Editing a nanobody against a BLUF domain-containing protein

The starting design was a 119-residue nanobody (VHH), modelled against the strands and an adjoining helix of a BLUF domain-containing protein from Hyphomonas.

Target sequence: MYRLIYISSASEDISATDIRDILTTAVSNNRDMEITGLLMYNGLNFMQVLEGKRDDIEPLFEKISNDKRHVSVASILQGDADTRIFAPWAMLFKKVKPETAEDDVPEVTMSEIMALDMPDNVRTIIKNFDNLLG

Starting design: QLQLQESGPGLVKPSETLSLTCTVSGGSVSATMVLLGWIRQPPGKGLEWIGHIFNMEITNYEPSLENRVTISVDTSKNQFSLKLSSVTAADTAVYYCARRDFKYNLDHRGQGTLVTVSS

Predicted starting complex, target first:
């Protein structure tokens, strides 16, 4: 099993509709490839955790890196992983600020995320991103 | 304004350890959600990512270099460093340090320092 975490800068013209489109596409594509993960968006940055086979994750990350809805994509952690953190979800979503996505977009709370069993380094990345903009 | 400056020996003998330091001014190495990294450009080739340290603790290295590379942070001197062991002529390159601050979406890169591996 492989895990990759990246952070990127959202494009200035990204909209709430764009966020819904990203999530809809990710859920469909990730389910077909048995990829699971978390997407967080704080109005300025995306952070995404991707879990799956390395041969599926690396090409997906290349496609993500070329997506014009963000720039300056940086992988901050990648490598072999024993188990999935986000096994039930093709893509779990957390908006860090309420206004960053439409109200009808499915999302999870920080309490629900922190209840998951995960390595300490992944937990720290998620917490710090949630607090990034104060 | 934030600036990065590489320092270290310009000539390293084969099989020895290349050691470079990046000094940060006008900003901190210890800020959260900051990537501190190293890239290089061998003669006549493009930029190659070496690795980085995120949040002063989470390291990520180019897989082909993983066994030879260490990136570390010295908060008391506001510096971070690169050690690349067992060098060969293939490690001759201009080495750059870099800092990405995700809070402000700012990227900074040093001016580069040439390291030649030669007997």
């Amino acid at each position: 099993m492989y895990r990759l975490i990246y952070i990127s800068s959202a494009s200035e013209d990204i909209s709430a509709t764009d966020i819904r489109d990203i999530l809809t596409t990710a859920v469909s594509n990730n389910r077909d490839m048995e990829i699971t993960g978390l997407l967080m968006y704080n109005g300025l940055n995306f952070m995404q955790v991707l879990e799956g086979k390395r041969d599926d994750i690396e090409p997906l990350f290349e496609k993500i890196s070329n997506d014009k809805r963000h720039v300056s994509v940086a992988s901050i952690l990648q490598g072999d992983a024993d188990t999935r953190i986000f096994a039930p979800w093709a893509m779990l979503f957390k908006k860090v600020k309420p206004e960053t996505a439409e109200d009808d977009v499915p999302e999870v709370t920080m309490s629900e995320i922190m209840a998951l069993d995960m390595p300490d380094n992944v937990r720290t990345i998620i917490k710090n991103f949630d607090n990034l903009l104060g | 304004q934030l600036q990065l400056q590489e320092s270290g020996p310009g000539l390293v003998k084969p099989s020895e350890t290349l050691s470079l330091t990046c000094t940060v001014s006008g900003g901190s190495v210890s800020a959260t959600m900051v990537l501190l990294g190293w890239i290089r450009q061998p003669p006549g080739k493009g930029l190659e990512w070496i690795g980085h340290i995120f949040n002063m603790e989470i390291t990520n290295y180019e897989p082909s270099l993983e066994n030879r590379v260490t990136i570390s942070v010295d908060t008391s001197k506001n510096q971070f460093s690169l050690k690349l062991s067992s060098v060969t002529a293939a490690d001759t390159a201009v080495y750059y340090c870099a800092r990405r601050d995700f809070k402000y979406n700012l990227d900074h890169r040093g001016q580069g320092t040439l390291v030649t591996v030669s007997s």

All structures and outcomes here came from computation, not from measurement. Numbering is sequential along each chain, not by an antibody scheme, and residues belong to the binder unless marked as the target's.

In CDR1, Met33 lay against target Asn128, Phe129 and Leu132 on the helix. Leu35, His52, Phe54 and Phe102 gathered around target Ile76 on a strand, while Ile58 bridged strand and helix. In CDR3, Arg100 and Asn105 hydrogen-bonded to target Ser9. This design was the first template, meaning the best design so far, on which each candidate was built.

The first candidate carried Asp101Glu, at a CDR3 position with no steady target contact. With this edit, the predicted hold on the target was essentially unchanged, and Asp101 stayed. The longer glutamate found no partner either, which probably explains the indifference.

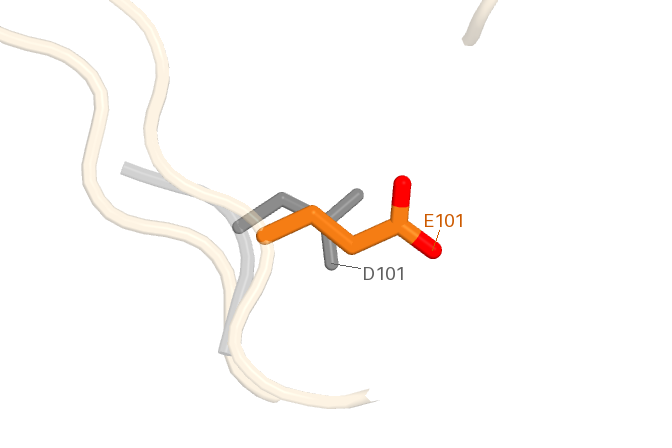
Asp101Glu is shown with no target residue near enough to draw; close-ups use gray for the old side chain, orange for the new and blue for the target. In every panel, a dashed line is a polar contact in that particular model; the text counts only contacts that most of the models share.

Lys103Trp replaced a CDR3 lysine that rested against target Leu132. The variant was predicted to lose affinity and was set aside. It could not be placed reliably on the target, so its contacts offered no explanation.

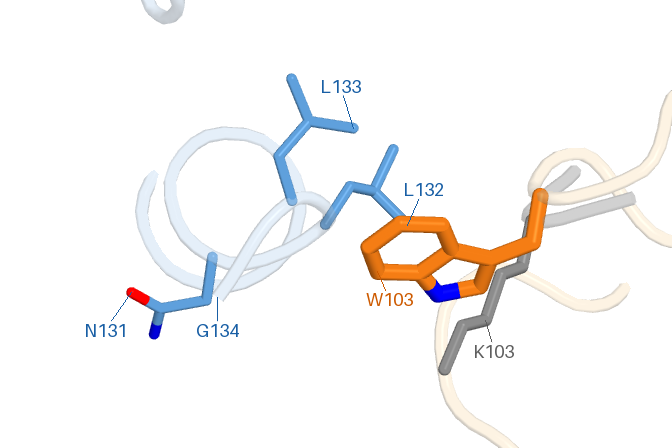
Lys103Trp is shown with target Asn131, Leu132 and Leu133.

Next came Thr32Asn + Phe54Leu + Asn55Asp. Thr32 had no steady contact, Phe54 touched target Ile7, Ile76 and Ile125, and Asn55 grazed target Thr124 and Asn128. Together, the edits pushed predicted binding upward, and this candidate became the template. Asn32 hydrogen-bonded to the backbone of target Asn128, Asp55 bonded to the same residue, and Leu54 only brushed target Ile76 and Ile125. Polar anchoring on the helix may have helped, but this comparison could not apportion the credit.

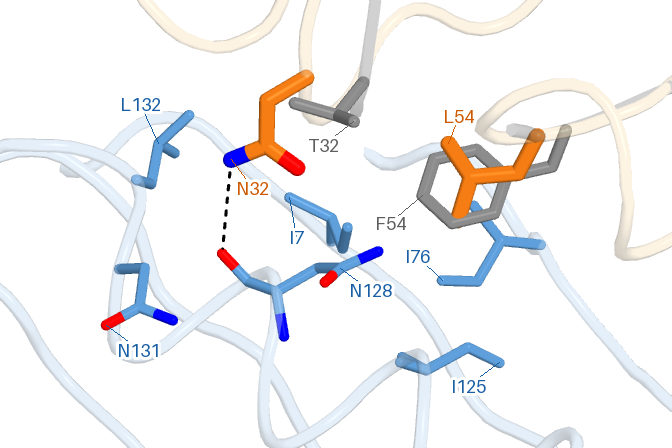
Phe54Leu and Thr32Asn are shown with target Ile7, Ile76, Ile125 and Asn128.

Arg100Tyr removed an arginine that hydrogen-bonded to target Ser9 and the backbone of target Ser72. Given this edit, binding was expected to be greatly diminished, so Arg100 remained. No dependable pose emerged. A rigid tyrosine probably could not reproduce the reach and hydrogen-bond donors of arginine.

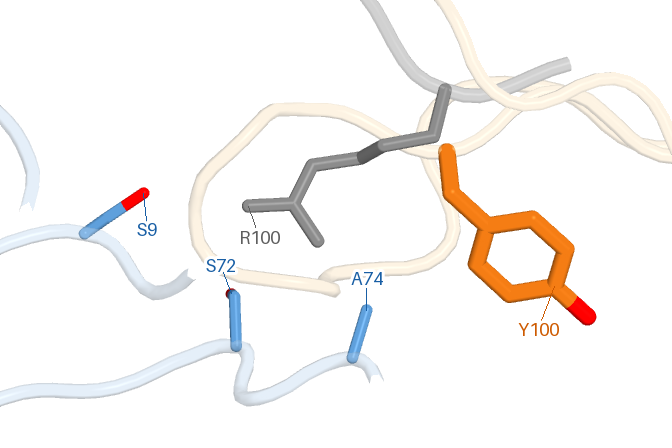
Arg100Tyr is overlaid on the template's pose beside target Ser9, Ser72 and Ala74.

Asp55His changed the CDR2 residue bonded to target Asn128. The substitution reduced predicted affinity and was dropped. Histidine kept a hydrogen bond to that asparagine and also pressed against it, but Met33 lost target Ile7. The larger ring may have disturbed the packing nearby.

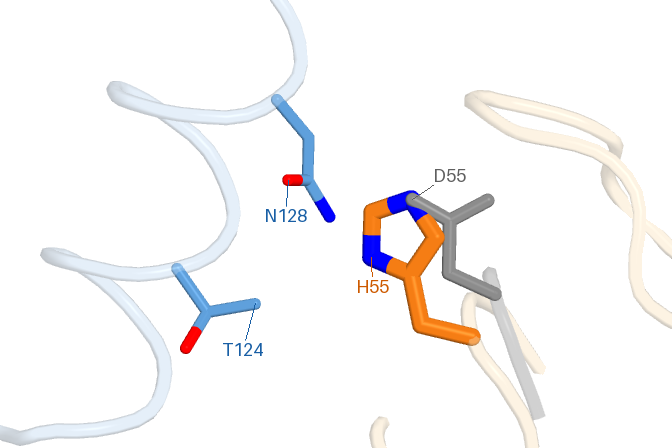
Asp55His is shown with target Thr124 and Asn128.

Leu36His altered a CDR1 residue with no steady target contact. With this edit, the modelled hold tightened, and His36 entered the template. It made no steady contact itself, but Leu54 settled against target Ile76 and Asn105 reached target Leu44. The effect was presumably indirect, perhaps through a shift in how the loops sat.

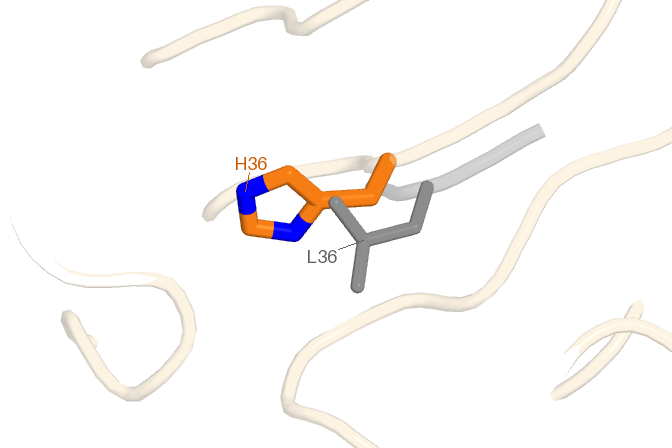
Leu36His is shown with no target residue near enough to draw.

Leu35Arg + His52Asn + Phe102Tyr changed residues facing the strands. Leu35 touched target Ile76, His52 bonded to the backbone of target Ser75, and Phe102 touched target Ile7 and made a backbone hydrogen bond with target Asn45. The variant was predicted to lose a great deal of affinity and was discarded. Its placement was uncertain. Burying a charge beside an isoleucine was one plausible cost, though the edits were not separated.

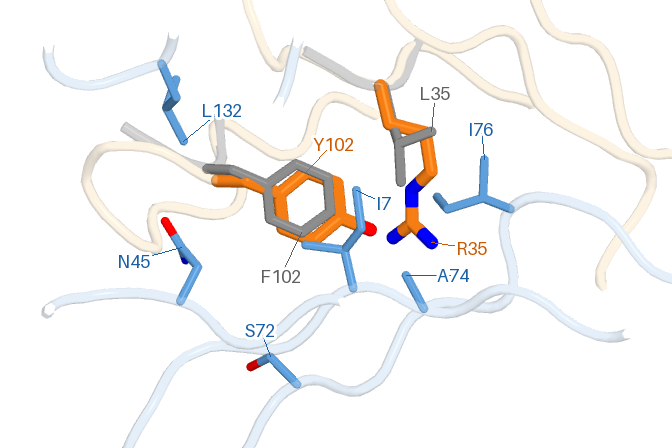
Phe102Tyr and Leu35Arg are overlaid on the template's pose near target Ile7, Asn45 and Ile76.

Leu54Phe restored the original ring where leucine touched target Ile76. This pushed computed binding downward, and the template kept leucine. Phenylalanine reached target Ile7, Ile76 and Ile125, yet Asn32 lost its bond to the backbone of target Asn128. Extra packing at one spot apparently came at the expense of fit elsewhere.

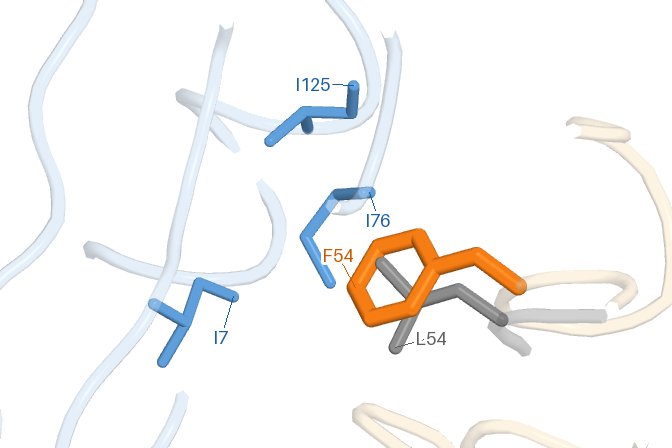
Leu54Phe is shown with target Ile7, Ile76 and Ile125.

Leu35Ala shortened another side chain lying on target Ile76. Given this edit, much weaker binding was expected, and Leu35 stayed. Alanine made no steady contact. His52 and Asn60 traded their bonds to the backbone of target Ser75 for contacts farther along the strand, and Met33 lost target Ile7. Leucine's bulk seemed to keep this region aligned.

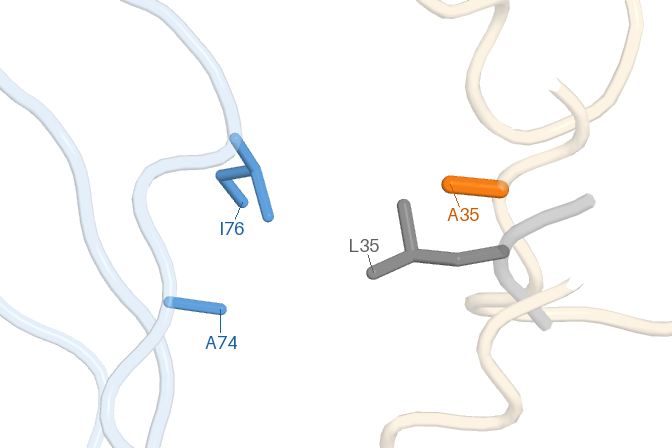
Leu35Ala is shown with target Ala74 and Ile76.

Leu54Thr put a smaller, more polar residue in place of the CDR2 leucine touching target Ile76. The substitution greatly enhanced predicted affinity and was carried forward. Threonine kept that contact, Asn32 now leaned on target Asn128 and Leu132, and Met56 reached target Asn121. Some contacts disappeared, including the bond from Asp55 to target Asn128. The progression from phenylalanine through leucine to threonine suggested that less bulk here let neighbouring residues settle onto the helix.

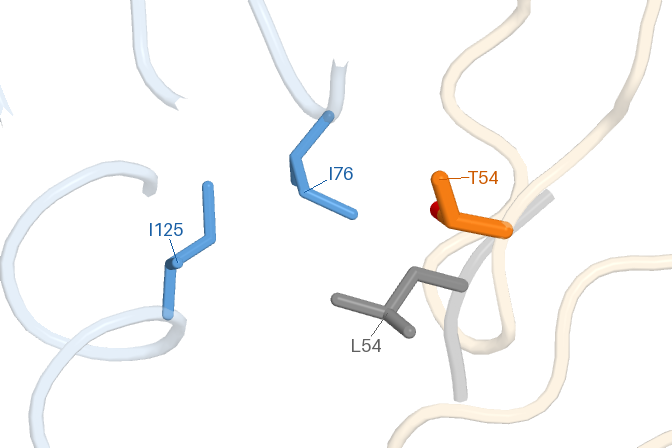
Leu54Thr is shown with target Ile76 and Ile125.

Met33Val replaced a side chain spanning target Ile7, Ile125, Asn128, Phe129 and Leu132. With valine, the predicted hold loosened, so methionine was retained. Valine reached only target Asn128 and Leu132, and both Asn32 and Phe102 lost some packing. A short, branched residue probably could not fill this largely hydrophobic space between helix and strand.

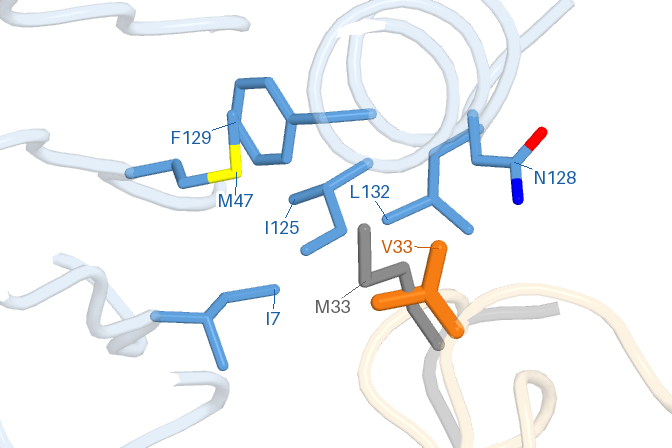
Met33Val is shown with target Ile7, Ile125, Asn128, Phe129 and Leu132.

Lys103Leu exchanged the lysine on target Leu132 for a nonpolar residue. The variant was predicted to lose affinity sharply and was not kept. Leucine touched target Leu132 and Leu133, but Asn32 lost its packing on the helix and Asn60 its bond to target Gln78. Since tryptophan had also fared poorly, lysine's charge or flexibility may have mattered more than added hydrophobic surface.

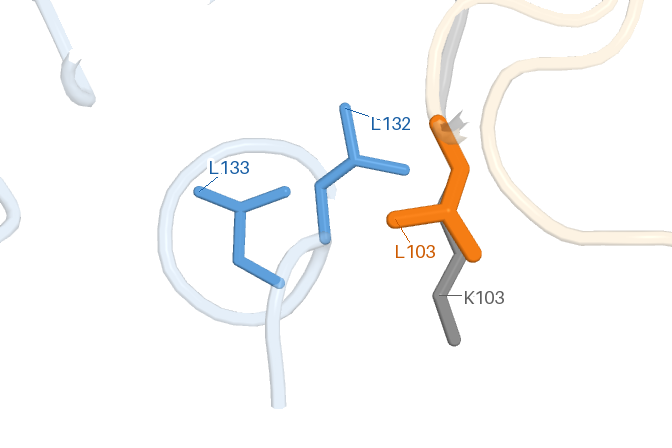
Lys103Leu is shown with target Leu132 and Leu133.

Asn32Thr reverted the residue that bonded to the backbone of target Asn128 and lay against target Asn128 and Leu132. It pushed modelled binding downward, leaving the template unchanged. Threonine still touched target Asn128 but lacked the hydrogen bond, and Met33 and Phe102 lost some packing. This isolated a benefit of Asn32, probably the ability of its amide to reach the helix backbone.

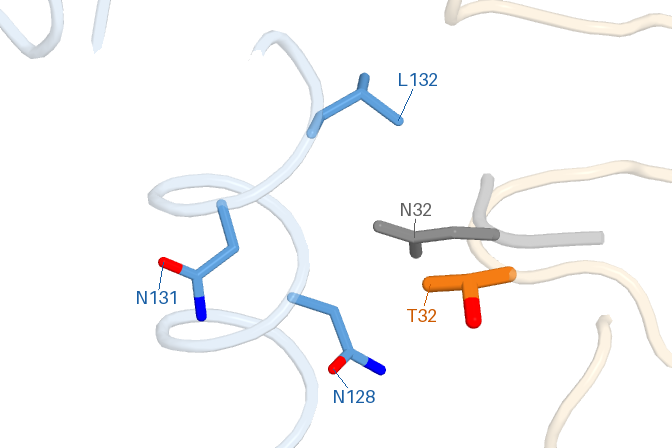
Asn32Thr is shown with target Asn128, Asn131 and Leu132.

Leu35Phe enlarged the CDR1 side chain on target Ile76. Given this edit, expected binding was about the same, and leucine stayed. The ring added target Ile7 and Ala74 to its contacts, while Asn32 and Asn105 lost some packing. Gains and losses may have cancelled at a position that seemed to need a sizeable hydrophobic residue.

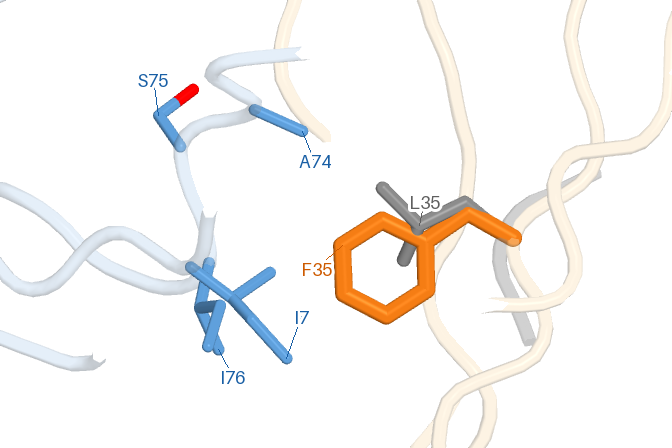
Leu35Phe is shown with target Ile7, Ala74, Ser75 and Ile76.

Met33Ile + Met56Thr + Phe102Glu involved every CDR. Met33 sat between target Ile7 and the helix, Met56 lay along target Asn121, Thr124 and Ile125, and Phe102 covered target Ile7, Ser8, Ser72 and Ala74. The combination greatly reduced predicted affinity and was dropped. No reliable pose was found. Shortening the methionines or placing a carboxylate on a partly nonpolar surface could each have contributed.

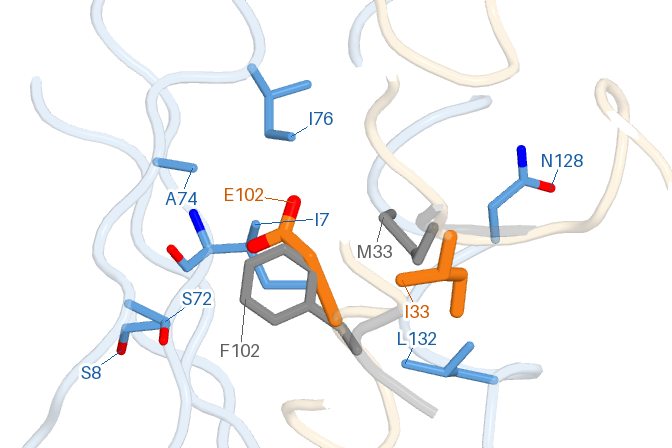
Phe102Glu and Met33Ile are overlaid on the template's pose near target Ile7, Ala74, Asn128 and Leu132.

Asn60Asp + Phe102Ile + Asn105His changed the same phenylalanine and two polar residues. Asn60 hydrogen-bonded to target Ser75, Gln78 and the Ile76 backbone, while Asn105 bonded to target Ser9 and touched target Leu44. With these edits, the computed hold loosened greatly, and none was adopted. The pose was too uncertain to interpret. Altered hydrogen bonding and the loss of the flat ring were both possible causes.

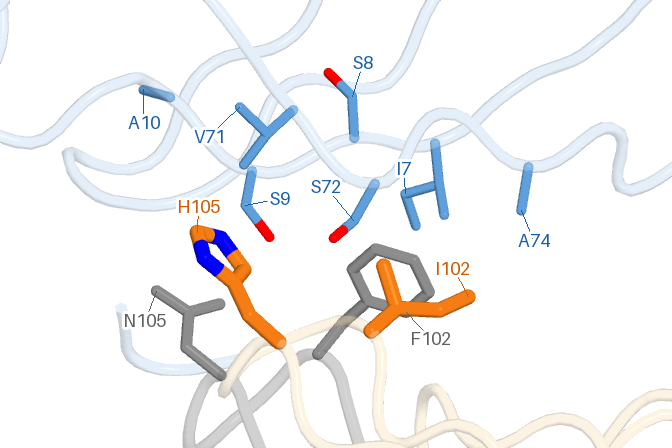
Phe102Ile and Asn105His are shown with target Ile7, Ser8, Ser9, Ser72 and Ala74.

Met56Phe placed a ring where methionine followed target Asn121, Thr124 and Ile125. The variant was predicted to lose much affinity, so Met56 stayed. Phenylalanine still touched target Thr124 and Ile125, but Asn60 lost hydrogen bonds to target Ser75, Ile76 and Gln78. The rigid ring may have shifted CDR2 away from the strand.

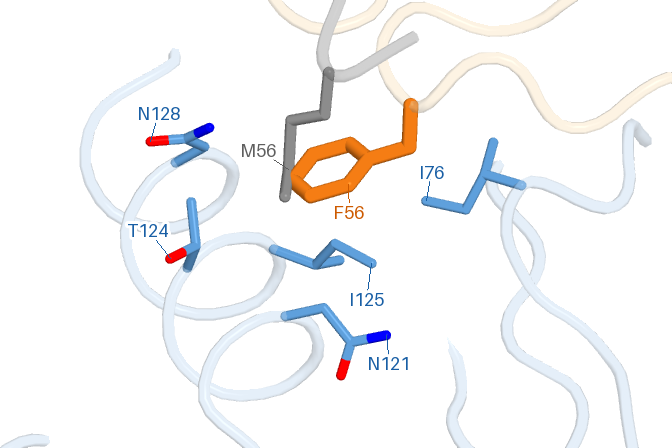
Met56Phe is shown with target Ile76, Asn121, Thr124 and Ile125.

Met56Leu replaced the same helix-facing methionine. It moved predicted binding essentially nowhere, and the template stood. Leucine touched target Thr124 and Ile125, as phenylalanine had, but the bonds from Asn60 survived. The position therefore seemed to tolerate losing target Asn121 more readily than gaining a bulky ring.

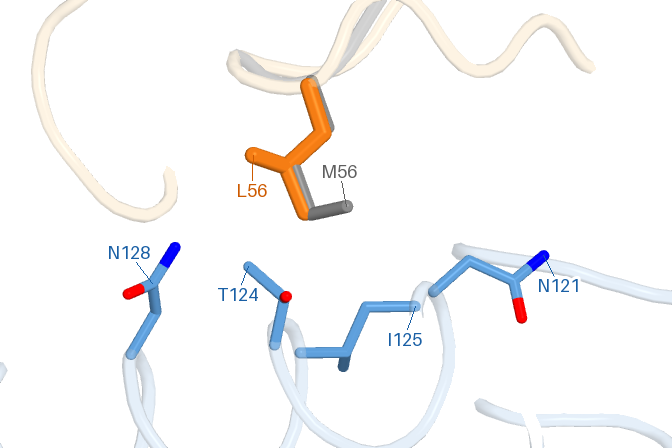
Met56Leu is shown with target Asn121, Thr124, Ile125 and Asn128.

The best design overall carried Thr32Asn + Leu36His + Phe54Thr + Asn55Asp. It was predicted to bind far better than the start, with a confidently modelled interface.

Final design: QLQLQESGPGLVKPSETLSLTCTVSGGSVSANMVLHGWIRQPPGKGLEWIGHITDMEITNYEPSLENRVTISVDTSKNQFSLKLSSVTAADTAVYYCARRDFKYNLDHRGQGTLVTVSS

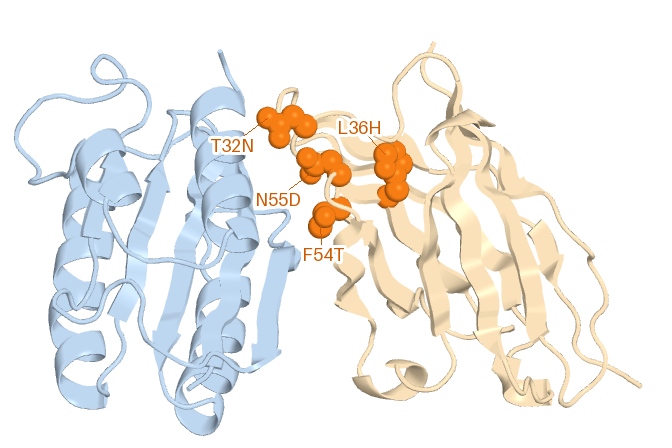
The final complex is shown with the target in pale blue, the binder in pale orange and the side chains that differ from the start as orange spheres.

Against this target, the predictions favored a hydrophobic centre over target Ile7, Ile76 and the neighbouring helix. That meant a long methionine at binder position 33, leucine or phenylalanine at 35, a small threonine at 54, and methionine or leucine at 56. Around it they favored polar residues, with Asn32 bonding to the helix backbone, Arg100 reaching target Ser9 and Lys103 beside target Leu132. Aspartate was preferred to histidine at 55, and His36 helped without a steady contact. His52, Asn60, Phe102 and Asn105 also carried the interface along the strands, although they were edited only in combinations.

The predictions disfavored short side chains at 33 and 35, phenylalanine at 54 and 56, tyrosine at 100, and hydrophobic replacements at 103. Added packing tended to be a poor trade when it cost the hydrogen bonds made by Asn32 or Asn60.